Researcher: The target is a 4'-phosphopantetheinyl transferase domain-containing protein from Microdochium, possibly just one domain of it.

Target sequence: MLPLSIGNDICHIPRIIKILRAQHGSRFVHRILTKQETLQPRAQSVLQCILAAETKSTQTGPDAPGRKDELRKAAEYIAGRFAAKEAAIKAHPQHNLTYHQIEIQRLKMPTKASPAPDEPSGQTMDDPRSSGPPVAKISPGNGQDPSFASVSISHDGEYAMAVCLSSASSST

Starting minibinder: SKAELRAERRFLKRNLARLERAQRSVKENGDPKDPATQRELRQLAAMIEDDREALRETEEALQ

Modeller: All the structures and binding effects here are computed predictions, not measurements.

Researcher: Leu12, in the binder's first helix, rests against target Arg31. Is complex formation predicted to be favoured or disfavoured by Leu12Gly?

Modeller: Disfavoured, so the starting sequence remains the working design. Gly12 makes no lasting contact, and binder Asp50 loses its salt bridge to Arg31. Glycine probably both removes support for that arginine and loosens the helix.

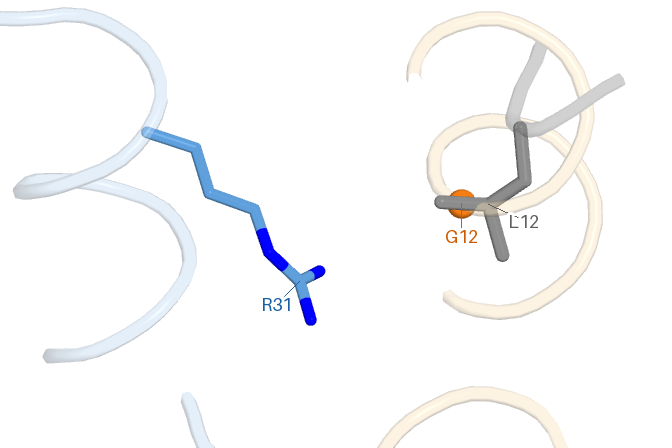
Leu12Gly beside target Arg31, with the old side chain gray, the new one orange and target residues blue. Throughout, dashed lines are the polar contacts of just the one model drawn; some don't hold up in repeat predictions, and the text doesn't count them.

Researcher: Ala54, in the second helix, only grazes target Arg27 and Arg31. Say we make Ala54Thr. Predicted gain, loss, or no real change in binding?

Modeller: A large gain, and this becomes the working design. Thr54 packs against target His24 and Arg31 and hydrogen-bonds to both arginines. Its small polar side chain seems to suit this basic patch, accepting hydrogen bonds where alanine's methyl cannot.

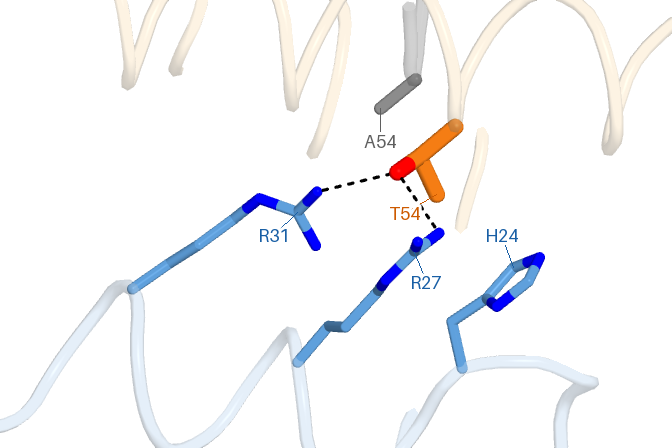
Ala54Thr with target His24, Arg27 and Arg31.

Researcher: Binder Asn15 lies against target Tyr99, and Met47 against target His100. Is Asn15Asp/Met47Asp a predicted improvement over the working design?

Modeller: Yes, and both substitutions carry forward. Each aspartate forms a salt bridge with target Arg31. Asp15 stays against Tyr99, while Asp47 adds a backbone hydrogen bond with Arg31 and a hydrogen bond to His100. Surrounding the arginine with negative charge probably helps, though this design can't divide the credit.

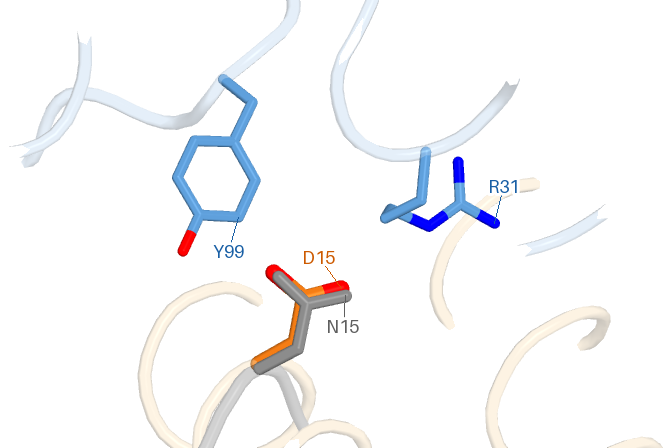
Asn15Asp with target Arg31 and Tyr99.

Researcher: Binder Glu4 touches target Lys18 and Ala22 and forms a salt bridge with target Arg21. Phe11 nestles among target Phe28, Arg31, Ile32, Phe82 and Tyr99. Does the model favour or disfavour the complex with Glu4Asp/Phe11Tyr?

Modeller: It disfavours it. Asp4 pairs with Lys18 instead, Tyr11 loses Arg31 and Ile32, and binder Glu8 lets go of target Ala22 and His24. A hydroxyl may fit poorly in that largely hydrophobic pocket, but either substitution could be responsible.

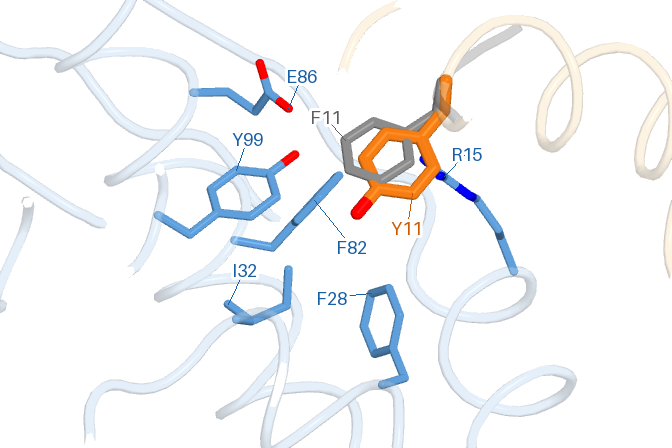
Phe11Tyr with target Phe28, Ile32, Phe82 and Tyr99, the old binder laid onto the new pose.

Researcher: Binder Glu57 pairs with target Arg27 and hydrogen-bonds to His24, while Glu4 pairs with target Arg21. With Glu4Leu/Glu57Tyr, is the forecast a gain, a loss, or little change?

Modeller: A large loss. The model can't place this binder reliably, so there are no new contacts to describe. Removing acids that face target arginines is a plausible cause, with the share of each unknown.

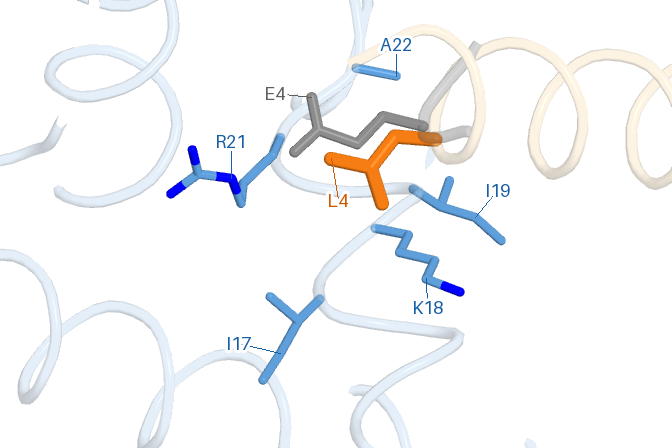
Glu4Leu laid onto the earlier design's pose, near target Lys18, Arg21 and Ala22.

Researcher: Leu44, in the binder's second helix, just brushes target Thr98. Is Leu44Val expected to improve on the working design?

Modeller: No, it's on par, and leucine stays. Val44 has no persistent contact with the target. The original touch was probably too light to matter.

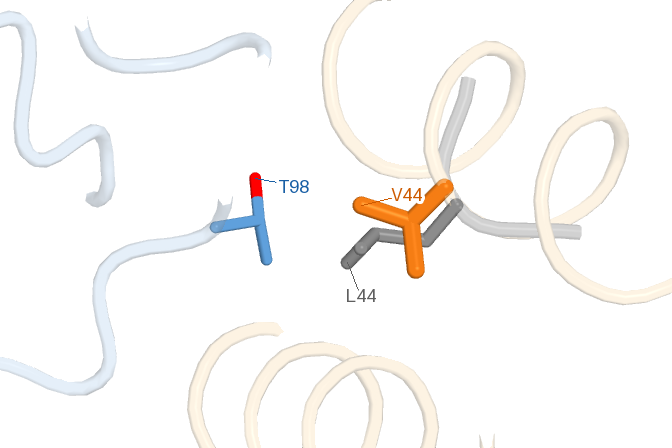
Leu44Val near target Thr98.

Researcher: Binder Leu19 sits against target Thr98, and Glu57 holds target His24 and Arg27. Is binding predicted to be favoured or disfavoured by Leu19Glu/Glu57Arg?

Modeller: Strongly disfavoured. Glu19 still touches Thr98, but Arg57 puts positive charge beside Arg27. The binder shifts, and its Glu4 loses target Arg21 and Ala22. Repulsion is a likely contributor, although Leu19Glu may also cost something.

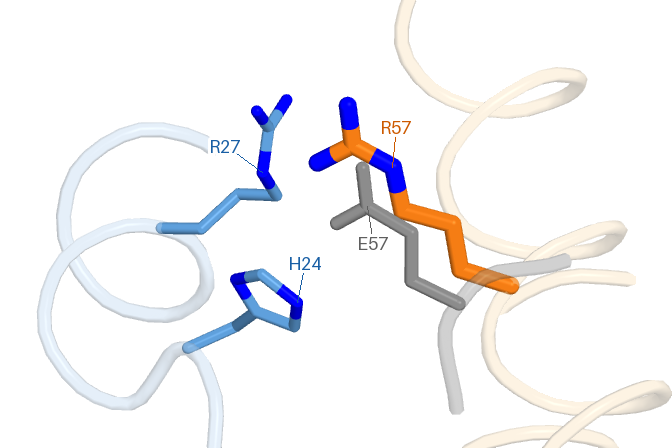
Glu57Arg with target His24 and Arg27.

Researcher: Ala7, in the binder's first helix, hardly reaches target Lys18 and Ile19. Suppose we introduce Ala7Val. Modelled gain, loss, or no real change?

Modeller: No real change, so it isn't kept. Val7 packs against both residues, while binder Glu8 loses its hydrogen bond to the backbone of target His24. The extra packing may simply be worth little.

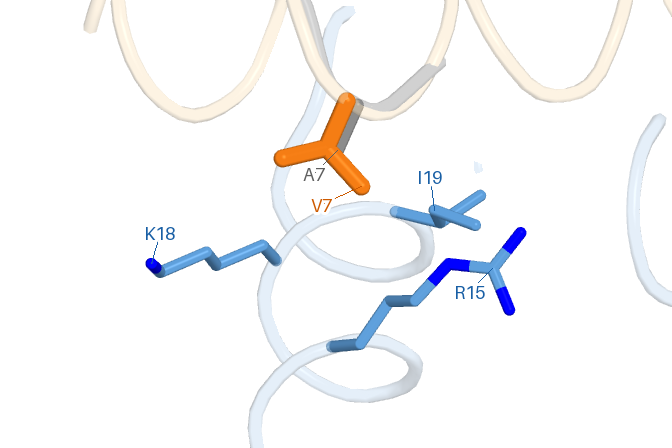
Ala7Val with target Lys18 and Ile19.

Researcher: Back to binder Glu4, which lies against target Lys18, Arg21 and Ala22. Is Glu4Asp alone a predicted improvement?

Modeller: No, it's level, and we keep Glu4. The shorter acid still touches Lys18 and Ala22 and retains the Arg21 salt bridge, so exact length seems unimportant. That points to Phe11Tyr as the likelier problem in the earlier pair.

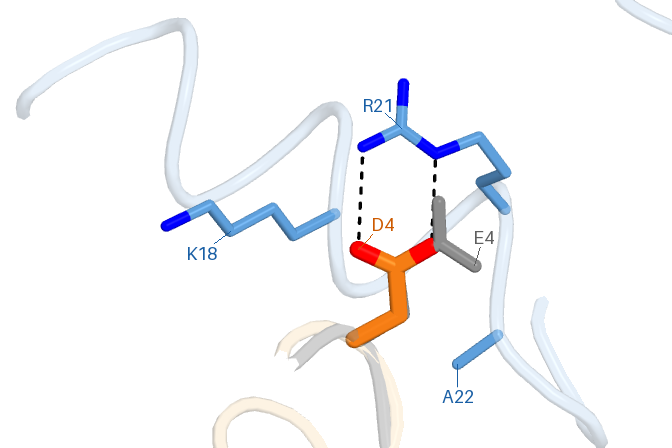
Glu4Asp with target Lys18, Arg21 and Ala22.

Researcher: Binder Glu40 hydrogen-bonds to target Gln101 and the Asn142 backbone, and touches Gly141. Ala7 skims target Lys18 and Ile19. Does Ala7Val/Glu40Asn favour or disfavour the modelled complex?

Modeller: Neither, and the working design stands. Val7 packs as before. Asn40 keeps the Gln101 bond and finds the backbone of Gly141 instead. These partners are uncharged, which may be why a neutral amide serves as well as an acid.

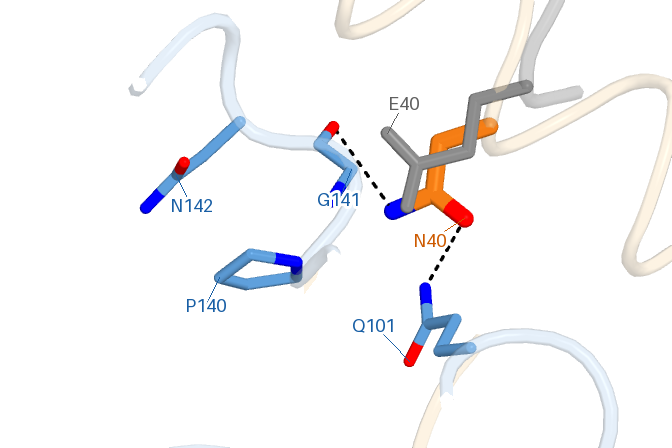
Glu40Asn with target Gln101, Gly141 and Asn142.

Researcher: Binder Asp15 pairs with target Arg31 and touches Tyr99, while Glu40 contacts Gln101, Gly141 and Asn142. Say we make Asp15Leu/Glu40Asn. Expected gain, loss, or neither?

Modeller: A loss. Leu15 touches the same residues but can't form the salt bridge. Binder Asp51 also loses its bridge to Arg31, and Asn40 holds only Gly141. Since Glu40Asn was tolerated alongside Ala7Val, the missing charge at 15 is the likelier cause.

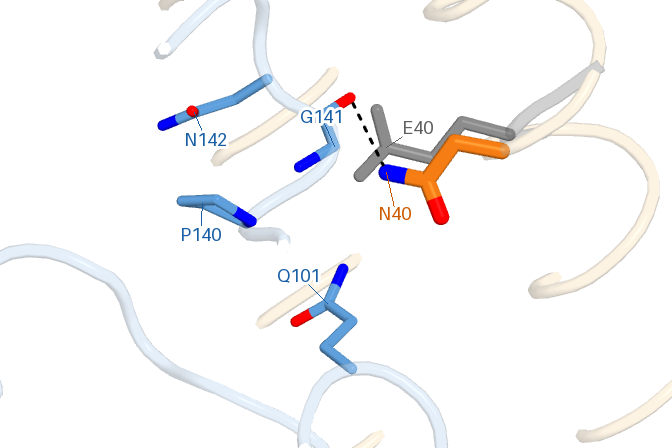
Glu40Asn with target Gln101, Pro140, Gly141 and Asn142.

Researcher: Thr37, in the binder's second helix, has no regular partner on the target. Is Thr37Val predicted to bind better than the working design?

Modeller: No, about equally, so threonine stays. Val37 gains a contact with target Asn142, but a hydrophobic group against a polar loop residue presumably offers little.

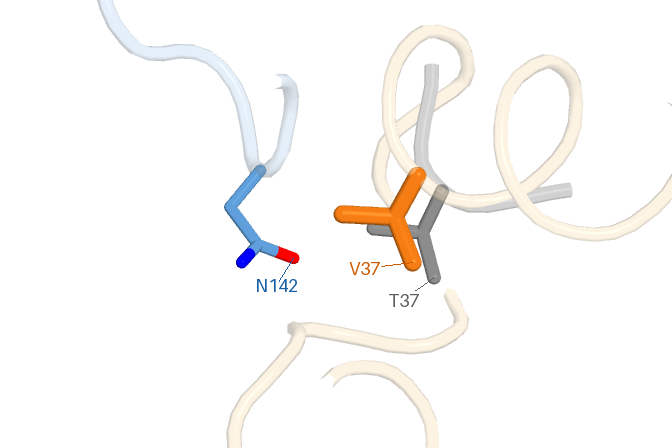
Thr37Val beside target Asn142.

Researcher: Binder Phe11 fills the pocket of target Phe28, Arg31, Ile32, Phe82 and Tyr99. Is complex formation computed to be favoured or disfavoured by Phe11Trp?

Modeller: Disfavoured. Trp11 keeps the aromatic neighbours and hydrogen-bonds to Tyr99, but loses Arg31 and Ile32, as tyrosine did. Binder Glu4 and Glu8 also slip off target Ala22. The larger ring probably can't settle as phenylalanine does.

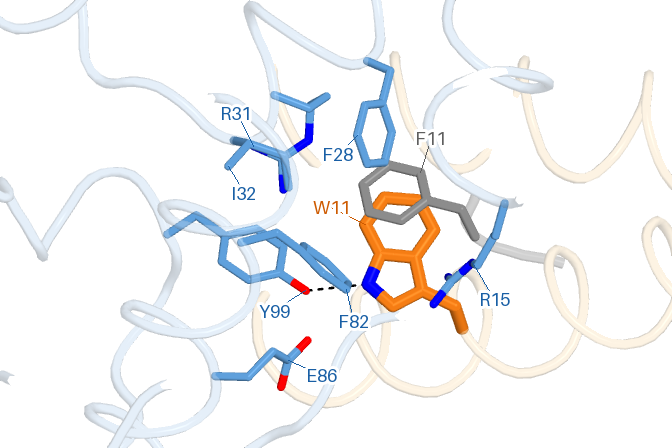
Phe11Trp with target Phe28, Arg31, Ile32, Phe82 and Tyr99.

Researcher: Take Phe11 in that same pocket, and binder Asp50, which pairs with target Arg31. Would Phe11Asp/Asp50Glu give a predicted gain, loss, or no real change?

Modeller: A large loss, with no dependable binding arrangement. Asp50Glu preserves charge, whereas Phe11Asp swaps a ring for a charge among hydrophobic residues. I suspect the latter, though the pair doesn't isolate it.

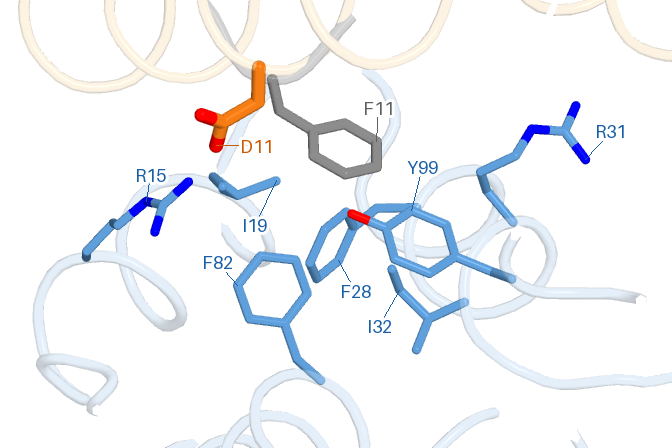
Phe11Asp laid onto the earlier design's pose, among target Phe28, Ile32, Phe82 and Tyr99.

Researcher: And Phe11Ala alone, at the position facing target Phe28, Ile32, Phe82 and Tyr99? Is that a modelled improvement?

Modeller: No, it's a big step backward, again without a trustworthy placement. Alanine adds no charge, so leaving the pocket unfilled appears sufficient. Phe11 looks like an anchor.

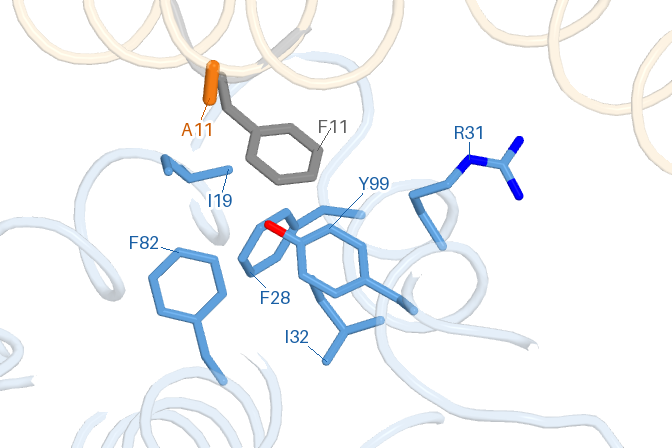
Phe11Ala laid onto the earlier design's pose, among target Phe28, Ile32, Phe82 and Tyr99.

Researcher: Binder Asp47 forms a salt bridge and a backbone hydrogen bond with target Arg31, and hydrogen-bonds to His100. Do the predictions favour or disfavour binding with Asp47Asn?

Modeller: They strongly disfavour it. Asn47 keeps the His100 bond but loses Arg31 altogether, and binder Glu4 and Glu8 lose contacts farther away. Asparagine is nearly the same shape as aspartate, so the negative charge is probably what matters.

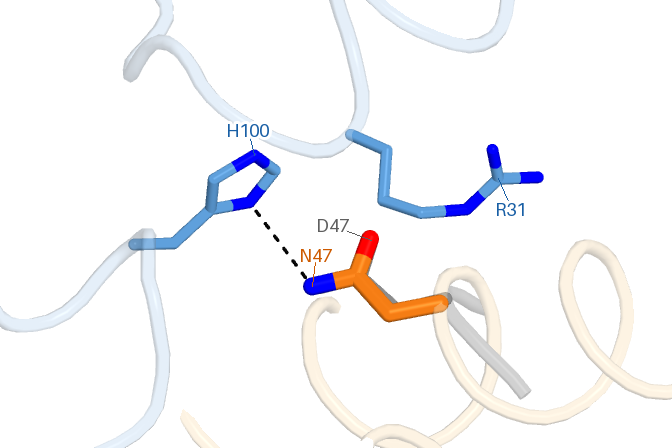
Asp47Asn with target Arg31 and His100.

Researcher: Ala61, near the end of the binder's second helix, scarcely meets target Gln23. Say we make Ala61Val. Predicted gain, loss, or no real change?

Modeller: No real change, and it isn't adopted. Val61 also only grazes Gln23, so the position seems too peripheral for a little extra bulk to count.

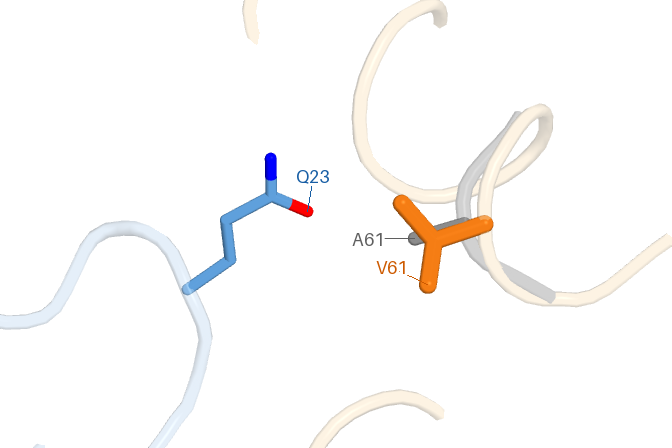
Ala61Val near target Gln23.

Researcher: Binder Arg18 forms a salt bridge with target Glu86, lies against Ile89 and hydrogen-bonds to Tyr99. Is Arg18Glu expected to improve on the working design?

Modeller: No, it's much worse, and the model finds no convincing complex. Glutamate would face another acid at Glu86, presumably turning attraction into repulsion. The acids that suit the Arg31 region don't appear to suit this patch.

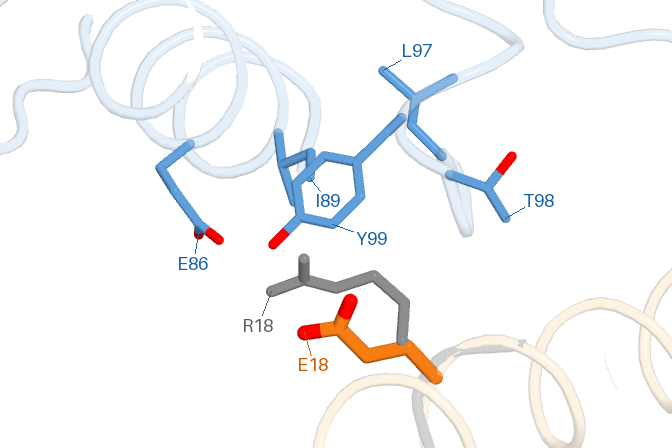
Arg18Glu laid onto the earlier design's pose, near target Glu86, Ile89 and Tyr99.

Researcher: Which design comes out best overall?

Modeller: The one carrying Asn15Asp/Met47Asp/Ala54Thr. It is predicted to bind far better than the start, with a confidently modelled interface.

Final sequence: SKAELRAERRFLKRDLARLERAQRSVKENGDPKDPATQRELRQLAADIEDDRETLRETEEALQ

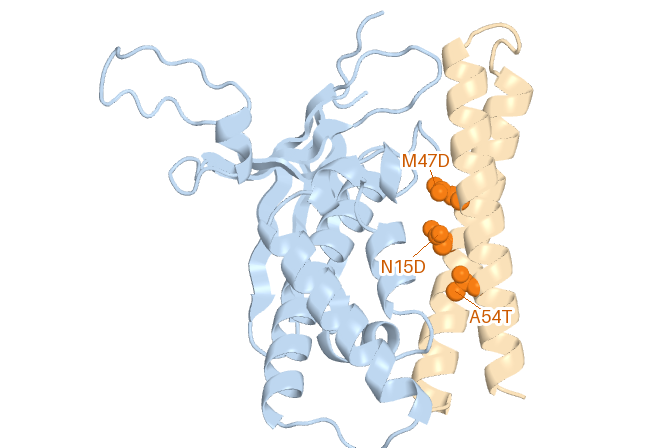
The whole final complex, with the target pale blue, the binder pale orange and side chains that differ from the start as orange spheres.

Researcher: What does this target want from a binder?

Modeller: The predictions favour phenylalanine at binder position 11, in the pocket of target Phe28, Ile32, Phe82 and Tyr99. Both smaller and larger replacements fare worse.

They also favour acids around target Arg31. Binder Asp47 has the clearest support, followed by Asp15, with Asp50 and Asp51 completing the cluster. Nearby, threonine at 54 and glutamate at 57 suit target His24 and Arg27. Either acid works at binder position 4, facing target Arg21, while binder position 18 favours arginine, opposite target Glu86.

Avoid placing like charges together, neutralising the acids at 15 and 47, or putting glycine in the helix at 12. Position 40 tolerates an amide, and valine at the peripheral positions 7, 37, 44 or 61 brings no predicted benefit.